Mutational analysis of a minibinder against adenylate kinase

The target is adenylate kinase from Planctomycetota.

Target sequence: MRIILIGPPGAGKGTQCERLVNFLRVPHLSTGEMLRAAIAQKTTEGKEASSYMEAGQLVPDQLVLGLVTRRLKGQDCRRGCLLDGFPRTINQAEMLDDLLERQAMSVDGVIELSVPQEELVRRMLARKREDDSPEVFARRIESFERQTAPLLEYYELQGKLRTVNGLGSADDIFERVRQAIRAFRRAKR

Starting minibinder sequence: QEEEEIDEDLALFIDIFERALESASSEEEKPEIVKIAKEAAYYLFDDNDEAWEQFASELKRLAQ

Predicted structure:
């Protein structure tokens, strides 16, 4: 199964990704990890990405897609993967769908972790003890929501989106994630 | 081991954005560089909320 996990800052996405990859027995494709590793190892893509950053410029979508494309060609991804941090925009989602279609593959489901903004801010503030800025956290959350709204609609119109309540313990949240996976398996049949 | 890798990544990216800020032609360029750095952090550290928070704190310090 090829699953996309989407969640705002502070939602506990990392914990759910760990549990979900163990449950599905698929590779975890973290774009953050891939991009950081490429830059640290000074690969061709890493050098290109760091050049954009050093020039105060955005990393282009095509560069990020290049990293994801190469990782998806790995033999360990033949039976599926968990995509984390990509796609983040409708443009990236369309590019991913085109890539997968050429290989007779598709995204099987998209899970959104839903947490109220007030709860996300509270969680972030509880972890910090020094220089704390609720407005910075709120703006990060608002930016995430603004960027992801078209993306969520894109997959919802395909019948591939399930929204999971991200309130409660990590175990309670993962039970809801597991139920979403079961729903995707039934729909895939 | 994962914690050590994240700390090394934080130091690397703080250095990258410090150089970007130092290369600014004027104080007027710095807000745009900070904006770009925040978007890069969104890509770089969205899998680790604690790392993102540490990066954002350092970015605020560098921009002062």
């Amino acid at each position: 199964m090829r699953i996309i996990l989407i969640g705002p800052p502070g939602a506990g996405k990392g914990t759910q990704c760990e549990r979900l990859v163990n449950f599905l027995r698929v590779p975890h494709l973290s774009t953050g990890e891939m991009l950081r590793a490429a830059i640290a190892q000074k690969t061709t893509e890493g050098k290109e990405a760091s050049s954009y950053m050093e020039a105060g410029q955005l990393v282009p979508d095509q560069l990020v897609l290049g990293l994801v494309t190469r990782r998806l060609k790995g033999q360990d991804c033949r039976r599926g993967c968990l995509l984390d941090g990509f796609p983040r925009t409708i443009n990236q989602a369309e590019m991913l769908d085109d890539l997968l279609e050429r290989q007779a593959m598709s995204v099987d489901g998209v899970i959104e972790l839903s947490v109220p903004q007030e709860e996300l801010v509270r969680r972030m503030l509880a972890r910090k003890r020094e220089d704390d800025s609720p407005e910075v956290f709120a703006r990060r959350i608002e930016s995430f929501e603004r960027q992801t709204a078209p993306l969520l609609e894109y997959y919802e119109l395909q019948g591939k989106l399930r929204t999971v309540n991200g309130l409660g313990s990590a175990d309670d949240i993962f039970e809801r994630v597991r139920q979403a996976i079961r729903a995707f398996r039934r729909a895939k049949r | 081991q994962e914690e050590e890798e994240i700390d090394e990544d934080l130091a690397l990216f703080i250095d990258i954005f410090e150089r970007a800020l130092e290369s600014a032609s004027s104080e007027e360029e710095k807000p745009e560089i900070v904006k770009i750095a925040k978007e890069a952090a969104y890509y770089l550290f969205d899998d680790n909320d604690e790392a993102w928070e540490q990066f954002a704190s350092e970015l605020k310090r560098l921009a002062q």

All structures and binding effects described here are computed, not measured.

The first design carries the binder mutation Y42->D and scores above the starting sequence. In helix 2, Y42 lies against target R88 and F144. The aspartate gives up that packing, keeps the backbone hydrogen bond to R88 and forms a salt bridge with target R140, while binder D47 no longer sits close to the like-charged target E33. An acid plausibly suits this arginine-flanked site better than an aromatic ring does. D42 is carried forward.

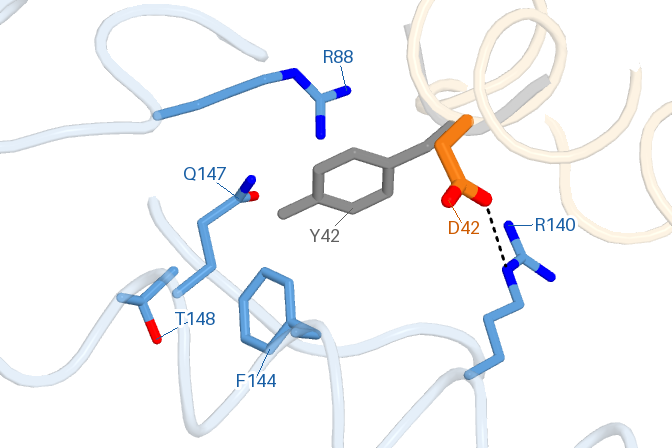
Y42->D near target R88, R140 and F144, with the old side chain in gray, the new one in orange and target residues in blue. Each close-up shows one of several predicted models, with close polar atoms joined by dashes; a bond that most other predictions lack is treated as absent in the text.

W52->H, in helix 3, is predicted to be strongly deleterious relative to the best design so far. The tryptophan rests against target R140, whereas the histidine variant cannot be placed reliably on the target. A broad indole ring may provide packing that this version of the binder needs, although there are no trustworthy new contacts to confirm it. W52 stays.

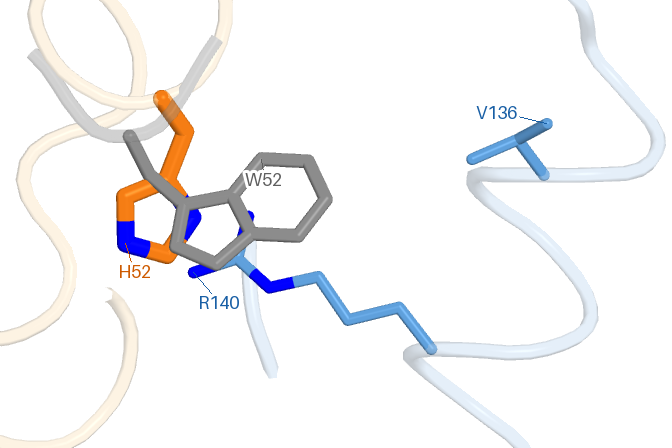
W52->H overlaid on the earlier design's pose, beside target V136 and R140.

The helix 3 mutation E50->Q is predicted to be neutral. Binder E50 touches target R127, and the glutamine makes no persistent contact, which suggests that the original interaction contributes little. The mutation is not kept.

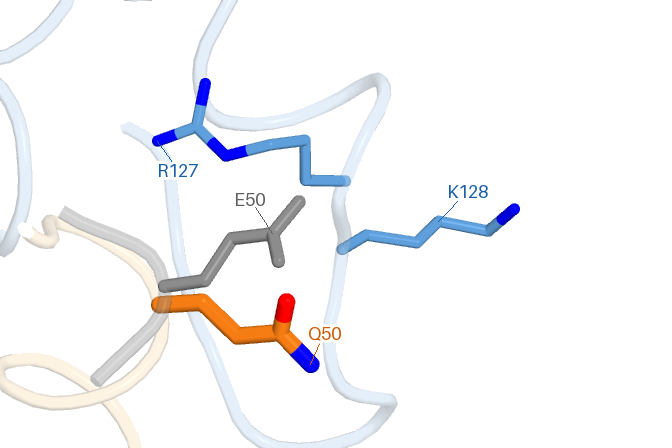
E50->Q with target R127 and K128.

The combination D9->R/I16->V/E39->Q/F45->Y scores far below the best design so far and is discarded. Beforehand, binder D9 forms a salt bridge with target R36, and binder F45 lies against the same arginine. Binder I16 covers target M53 and E54, and binder E39 meets target L58. The variant has no dependable binding mode. Placing an arginine beside R36 could cause repulsion, and the shorter valine could loosen the packing, but the effects of the individual mutations cannot be separated.

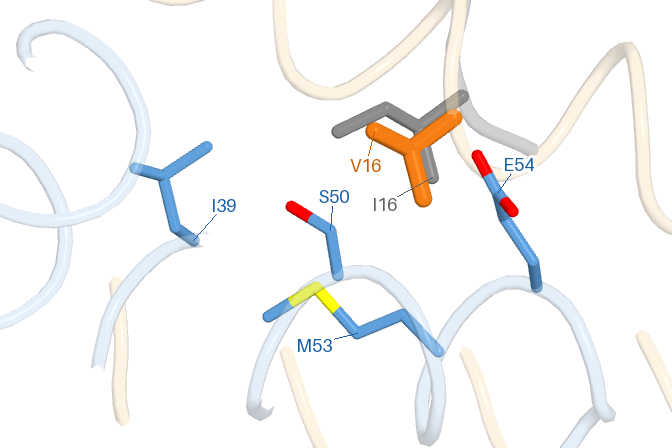
I16->V with target I39, S50, M53 and E54.

With D9->Q alone, the design comes out ahead in the prediction and becomes the best so far. This helix 1 position still lies against target R36, but a hydrogen bond replaces the salt bridge. Elsewhere, binder Y43 loses a hydrogen bond to target D61. A negative charge thus seems unnecessary here. The longer, neutral side chain may meet the arginine in a more comfortable geometry, though the contacts alone do not explain the gain.

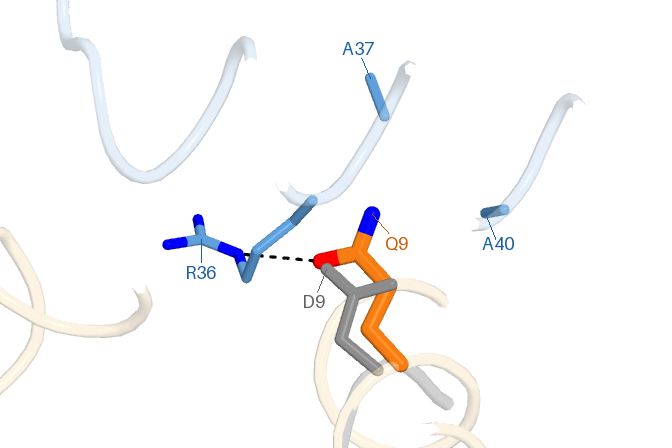
D9->Q with target R36, A37 and A40.

A40->N, in binder helix 2, outperforms the best design so far by a wide margin in silico. The alanine only grazes target M53 and L58. The asparagine reaches far enough to hydrogen-bond with the backbone of target Q57 and V59 while resting against L58. An amide can both donate and accept hydrogen bonds, so it probably satisfies main-chain groups that this target loop leaves exposed.

The surrounding contacts shift as well. Binder Y43 regains its bond to target D61, the backbone of binder D42 bonds to target R88, and target M53 gains contact with binder L44 while losing it with binder F13 and F17. N40 is carried forward.

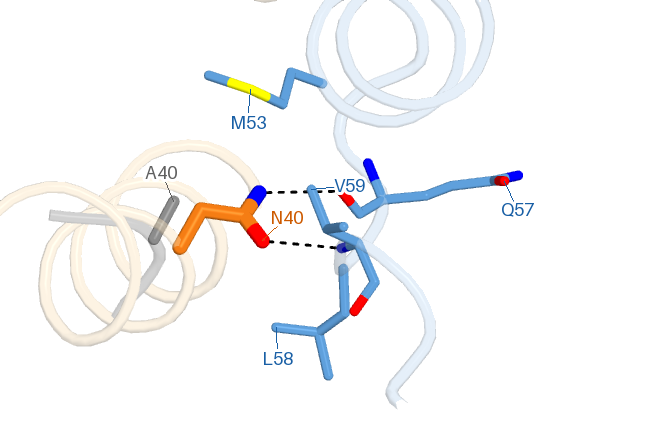
Binder A40->N with target M53, Q57, L58 and V59.

Predicted affinity is essentially unchanged by E39->I in helix 2. Both side chains lean on target L58, so the aliphatic part of the glutamate may already supply what this contact needs. The binder keeps E39.

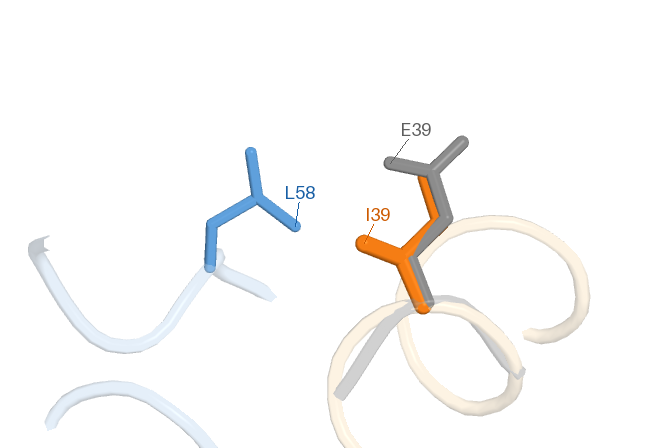
E39->I beside target L58.

L44->I scores level with the best design so far and is not adopted. Near the end of helix 2, the leucine nestles against target L35, R36 and M53, and its backbone hydrogen-bonds to R36. Isoleucine preserves all of this except the L35 contact, and binder F13 returns to target M53. The patch appears to accept either branched hydrophobic shape.

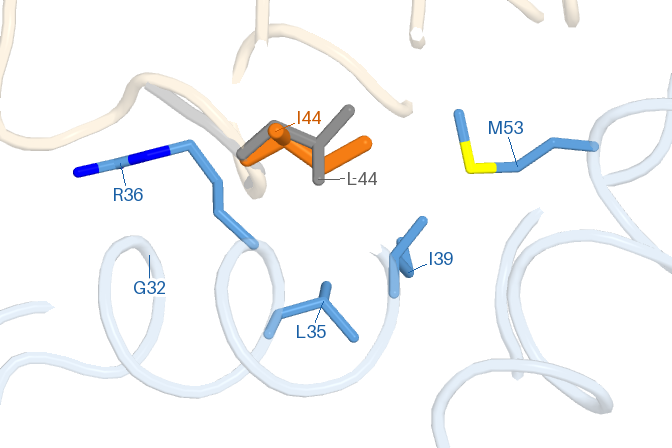
L44->I with target L35, R36 and M53.

The design carrying N40->L underperforms in silico. Leucine makes nonpolar contact with target M53, L58 and V59, but its side chain cannot form the asparagine's hydrogen bonds to the loop backbone. Binder E39, D42 and Y43 also lose their respective interactions with target L58, R88 and D61. Added contacts, between binder F17 and target M53 and between binder D49 and target R127, do not make up the difference. Because leucine and asparagine are similar in size, the comparison suggests that polar pairing matters more here than filling space. N40 is retained.

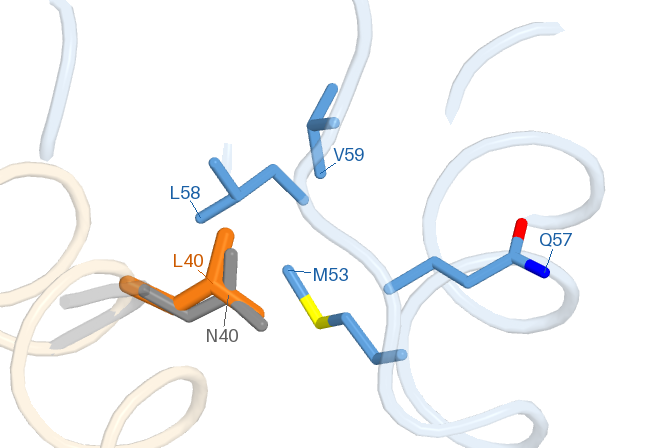
N40->L with target M53, Q57, L58 and V59.

I36->T, earlier in helix 2, makes no appreciable difference to the prediction. Threonine covers target G56, Q57 and L58 just as isoleucine does, although the backbone bond from binder D42 to target R88 is lost. This part of the loop does not seem to require a fully hydrophobic partner. I36 remains in place.

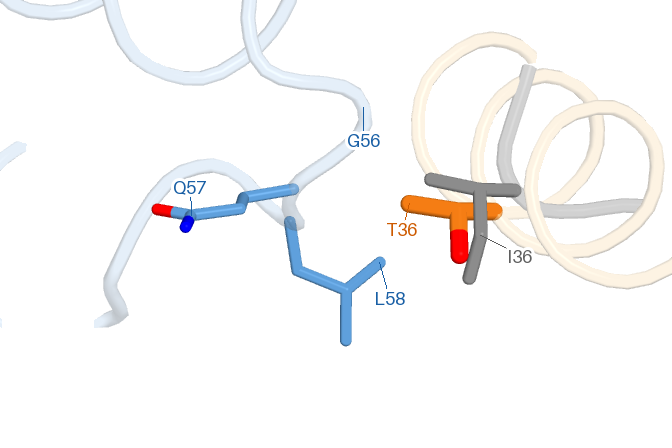
I36->T with target G56, Q57 and L58.

Shortening a helix 3 side chain with E53->A is also predicted to be neutral. Binder E53 forms a salt bridge with target R127 and touches K128 and F137. Alanine retains only the F137 contact, while binder W52 picks up target V136. The salt bridge may bring little net benefit, as is common when water competes for surface charges. The mutation is not taken up from this design.

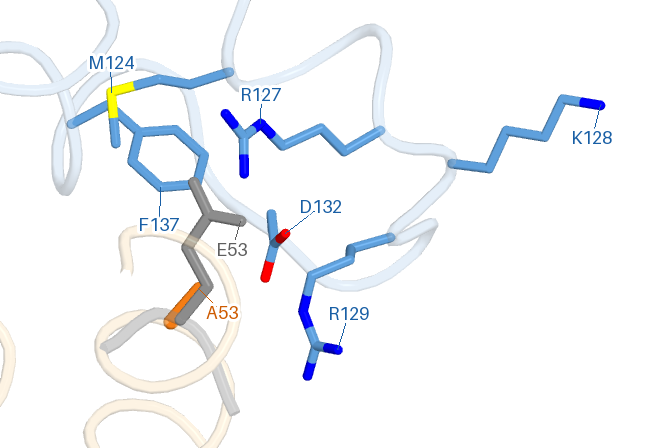
E53->A with target R127, K128 and F137.

At the same position, E53->L comes out even with the best design so far and is set aside. The leucine loses the pairing with target R127 and merely brushes target M124 and F137, so its hydrophobic surface apparently finds little to bury itself against.

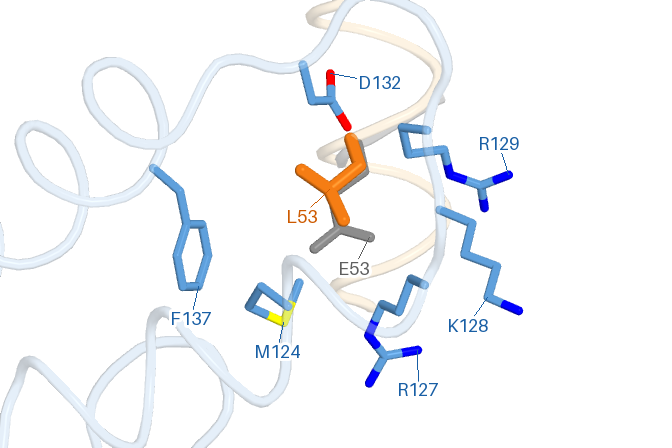
E53->L with target M124, R127 and F137.

For Q9->S/Y43->F/L44->N/D49->G, predicted affinity is much lower. No reliable complex emerges, so only the earlier contacts can guide interpretation. Binder Q9 hydrogen-bonds to target R36, which serine may be too short to reach. Binder Y43 bonds to target D61 and Q92, and phenylalanine lacks the necessary hydroxyl. Replacing binder L44 puts a polar group next to target L35 and M53. Binder D49 engages target P9, the G10 backbone and R140, and glycine both removes that side chain and tends to destabilize helices. Any of these could contribute, and the set is discarded.

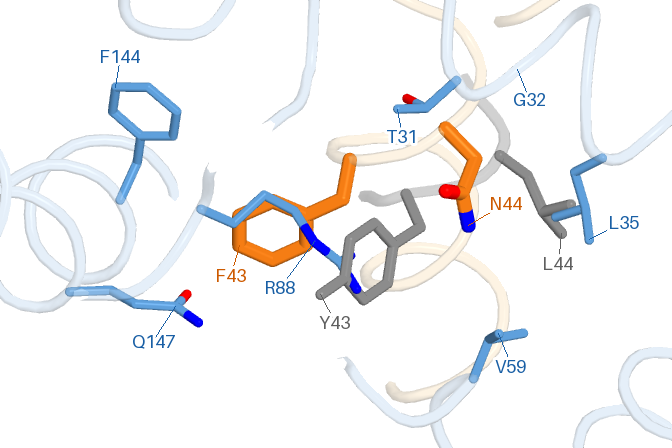
Y43->F/L44->N with target L35, V59, R88 and F144.

D46->A, in the binder loop between helices 2 and 3, scores about the same as the best design so far. The aspartate forms a salt bridge with target K13 but also lies near the negatively charged target D84. Alanine makes only glancing contact with target K13 and G85, and the backbone bond from binder D42 to target R88 disappears. Removing an attraction together with a repulsion may leave the balance unchanged. D46 is kept.

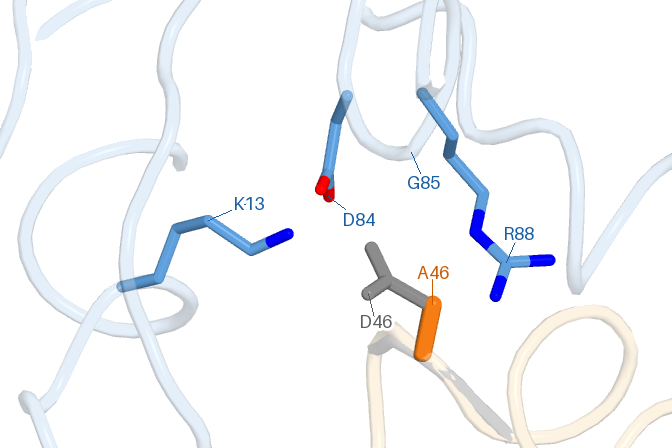
D46->A with target K13, D84, G85 and R88.

The prediction for E53->M is neutral, and the binder keeps its glutamate. Methionine trades the salt bridge with target R127 for packing against target D132, while still touching F137. Binder W52 gains target V136, and binder D42 loses its backbone bond to target R88. Charged, small and large nonpolar residues have now fared alike at binder position 53, which implies little selectivity there.

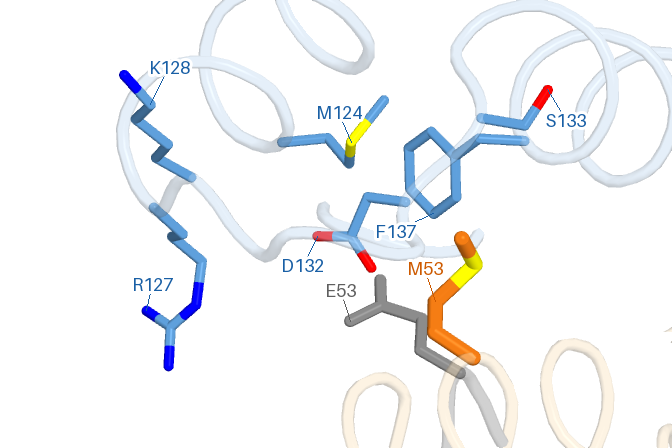
E53->M with target R127, D132 and F137.

D46->S comes out neither ahead nor behind in the prediction and is not retained. Serine sits only loosely by target K13, T31, G32 and G85, and the bond between binder D42 and target R88 is again absent. As with alanine, losing the K13 salt bridge may be offset by relief of the repulsion from target D84.

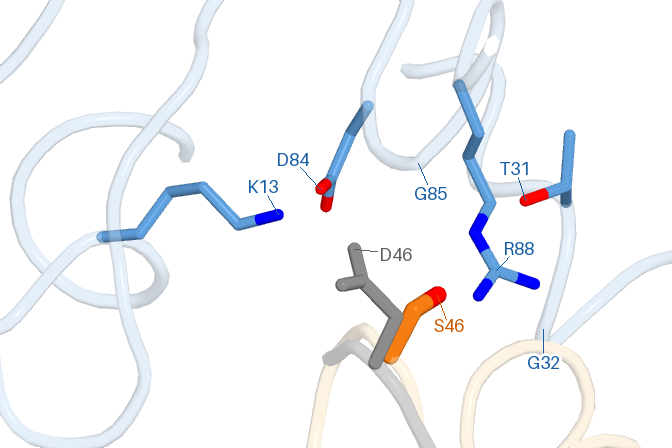
D46->S with target K13, T31, G32, D84 and G85.

The design I36->N/Y43->M/W52->H/E53->A scores above the best so far, and all of its mutations are carried forward. Binder N36 stays against target Q57 and L58 and adds a hydrogen bond to the G56 backbone, extending the polar pairing along that loop. Binder M43 gives up the tyrosine's bonds to target D61 and Q92, but reaches the nonpolar target L35 and V59 in addition to V64 and R88. Binder H52 rests on target R140 as the tryptophan did, and binder A53 lies against target D131 instead of R127, K128 and F137.

Elsewhere, the salt bridge of binder D42 moves from target R140 to R139, and the backbone of binder F45 bonds to R140. Binder I33 meets target G56, and binder D49 leaves target P9. The new loop bond and broader nonpolar packing are plausible sources of the gain, but no single mutation can be credited. W52->H, strongly deleterious in the earlier prediction, is accommodated here, so its effect seems to depend on the surrounding sequence.

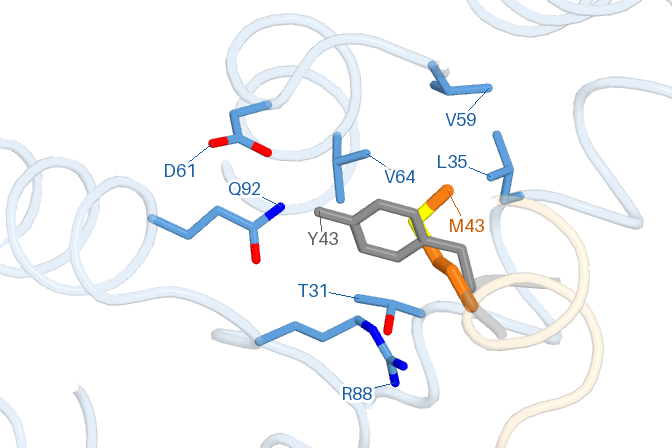
Y43->M with target L35, V59, D61, V64, R88 and Q92.

E8->A/Q9->E/K35->E/K38->E performs on a par with the best design so far in silico and is not adopted. Binder positions 8 and 35 have no lasting target contact before or after. Binder E9 replaces the hydrogen bond to target R36 with a salt bridge, and binder E38 only skims target R139, against which the lysine had rested. Binder R19 gains packing with target E54, while binder I6 loses it with R36. Within this combination, acids placed near target arginines bring no evident advantage.

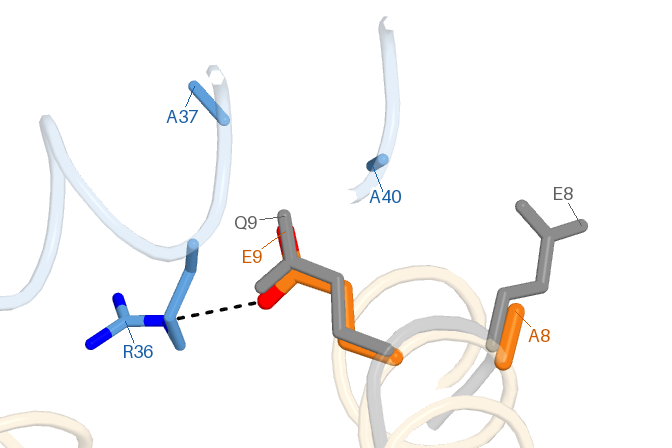
E8->A/Q9->E with target R36, A37 and A40.

The best design overall carries D9->Q/I36->N/A40->N/Y42->D/Y43->M/W52->H/E53->A. It scores far above the starting design, and its interface is predicted with confidence.

Final minibinder sequence: QEEEEIDEQLALFIDIFERALESASSEEEKPEIVKNAKENADMLFDDNDEAHAQFASELKRLAQ

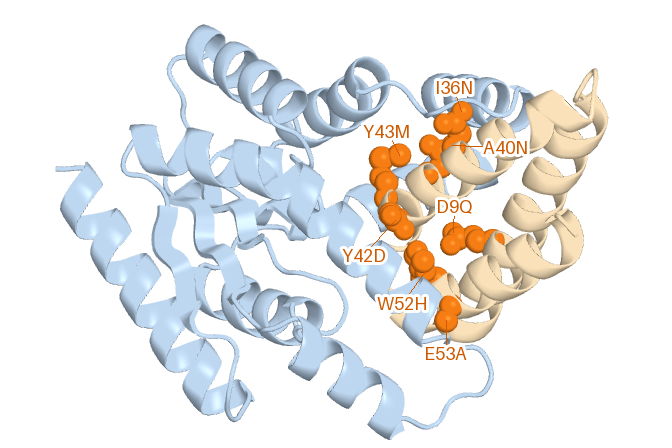
The final complex, with the target in pale blue, the binder in pale orange and side chains that differ from the start as orange spheres.

Above all, the predictions favor hydrogen bonding from helix 2 to the backbone of the target loop from G56 to V59. Asparagine at binder position 40 gives the largest gain of any single mutation, and asparagine at 36 fits the same pattern, though it appears only in combination. Hydrophobic side chains suit the adjacent target surface of L35, M53, V59 and V64, with methionine at binder position 43 in the final combination and leucine or isoleucine at 44. Aspartate is preferred to tyrosine at binder position 42, near target R139 and R140, and glutamine is preferred to aspartate at position 9, against target R36. In the final model, binder F13 and I16 also cover target M53, and binder D47 and D49 pair with target R36 and R140, respectively, but none of these is tested alone.

Binder positions 39, 46, 50 and 53 tolerate the single substitutions tried, so a modelled salt bridge or packing contact is not necessarily an important one. The predictions argue against exchanging the amide at position 40 for leucine, and against assuming that histidine can replace W52 without accompanying changes. They also disfavor the combinations that disturb the partners of target R36 together with other interface residues.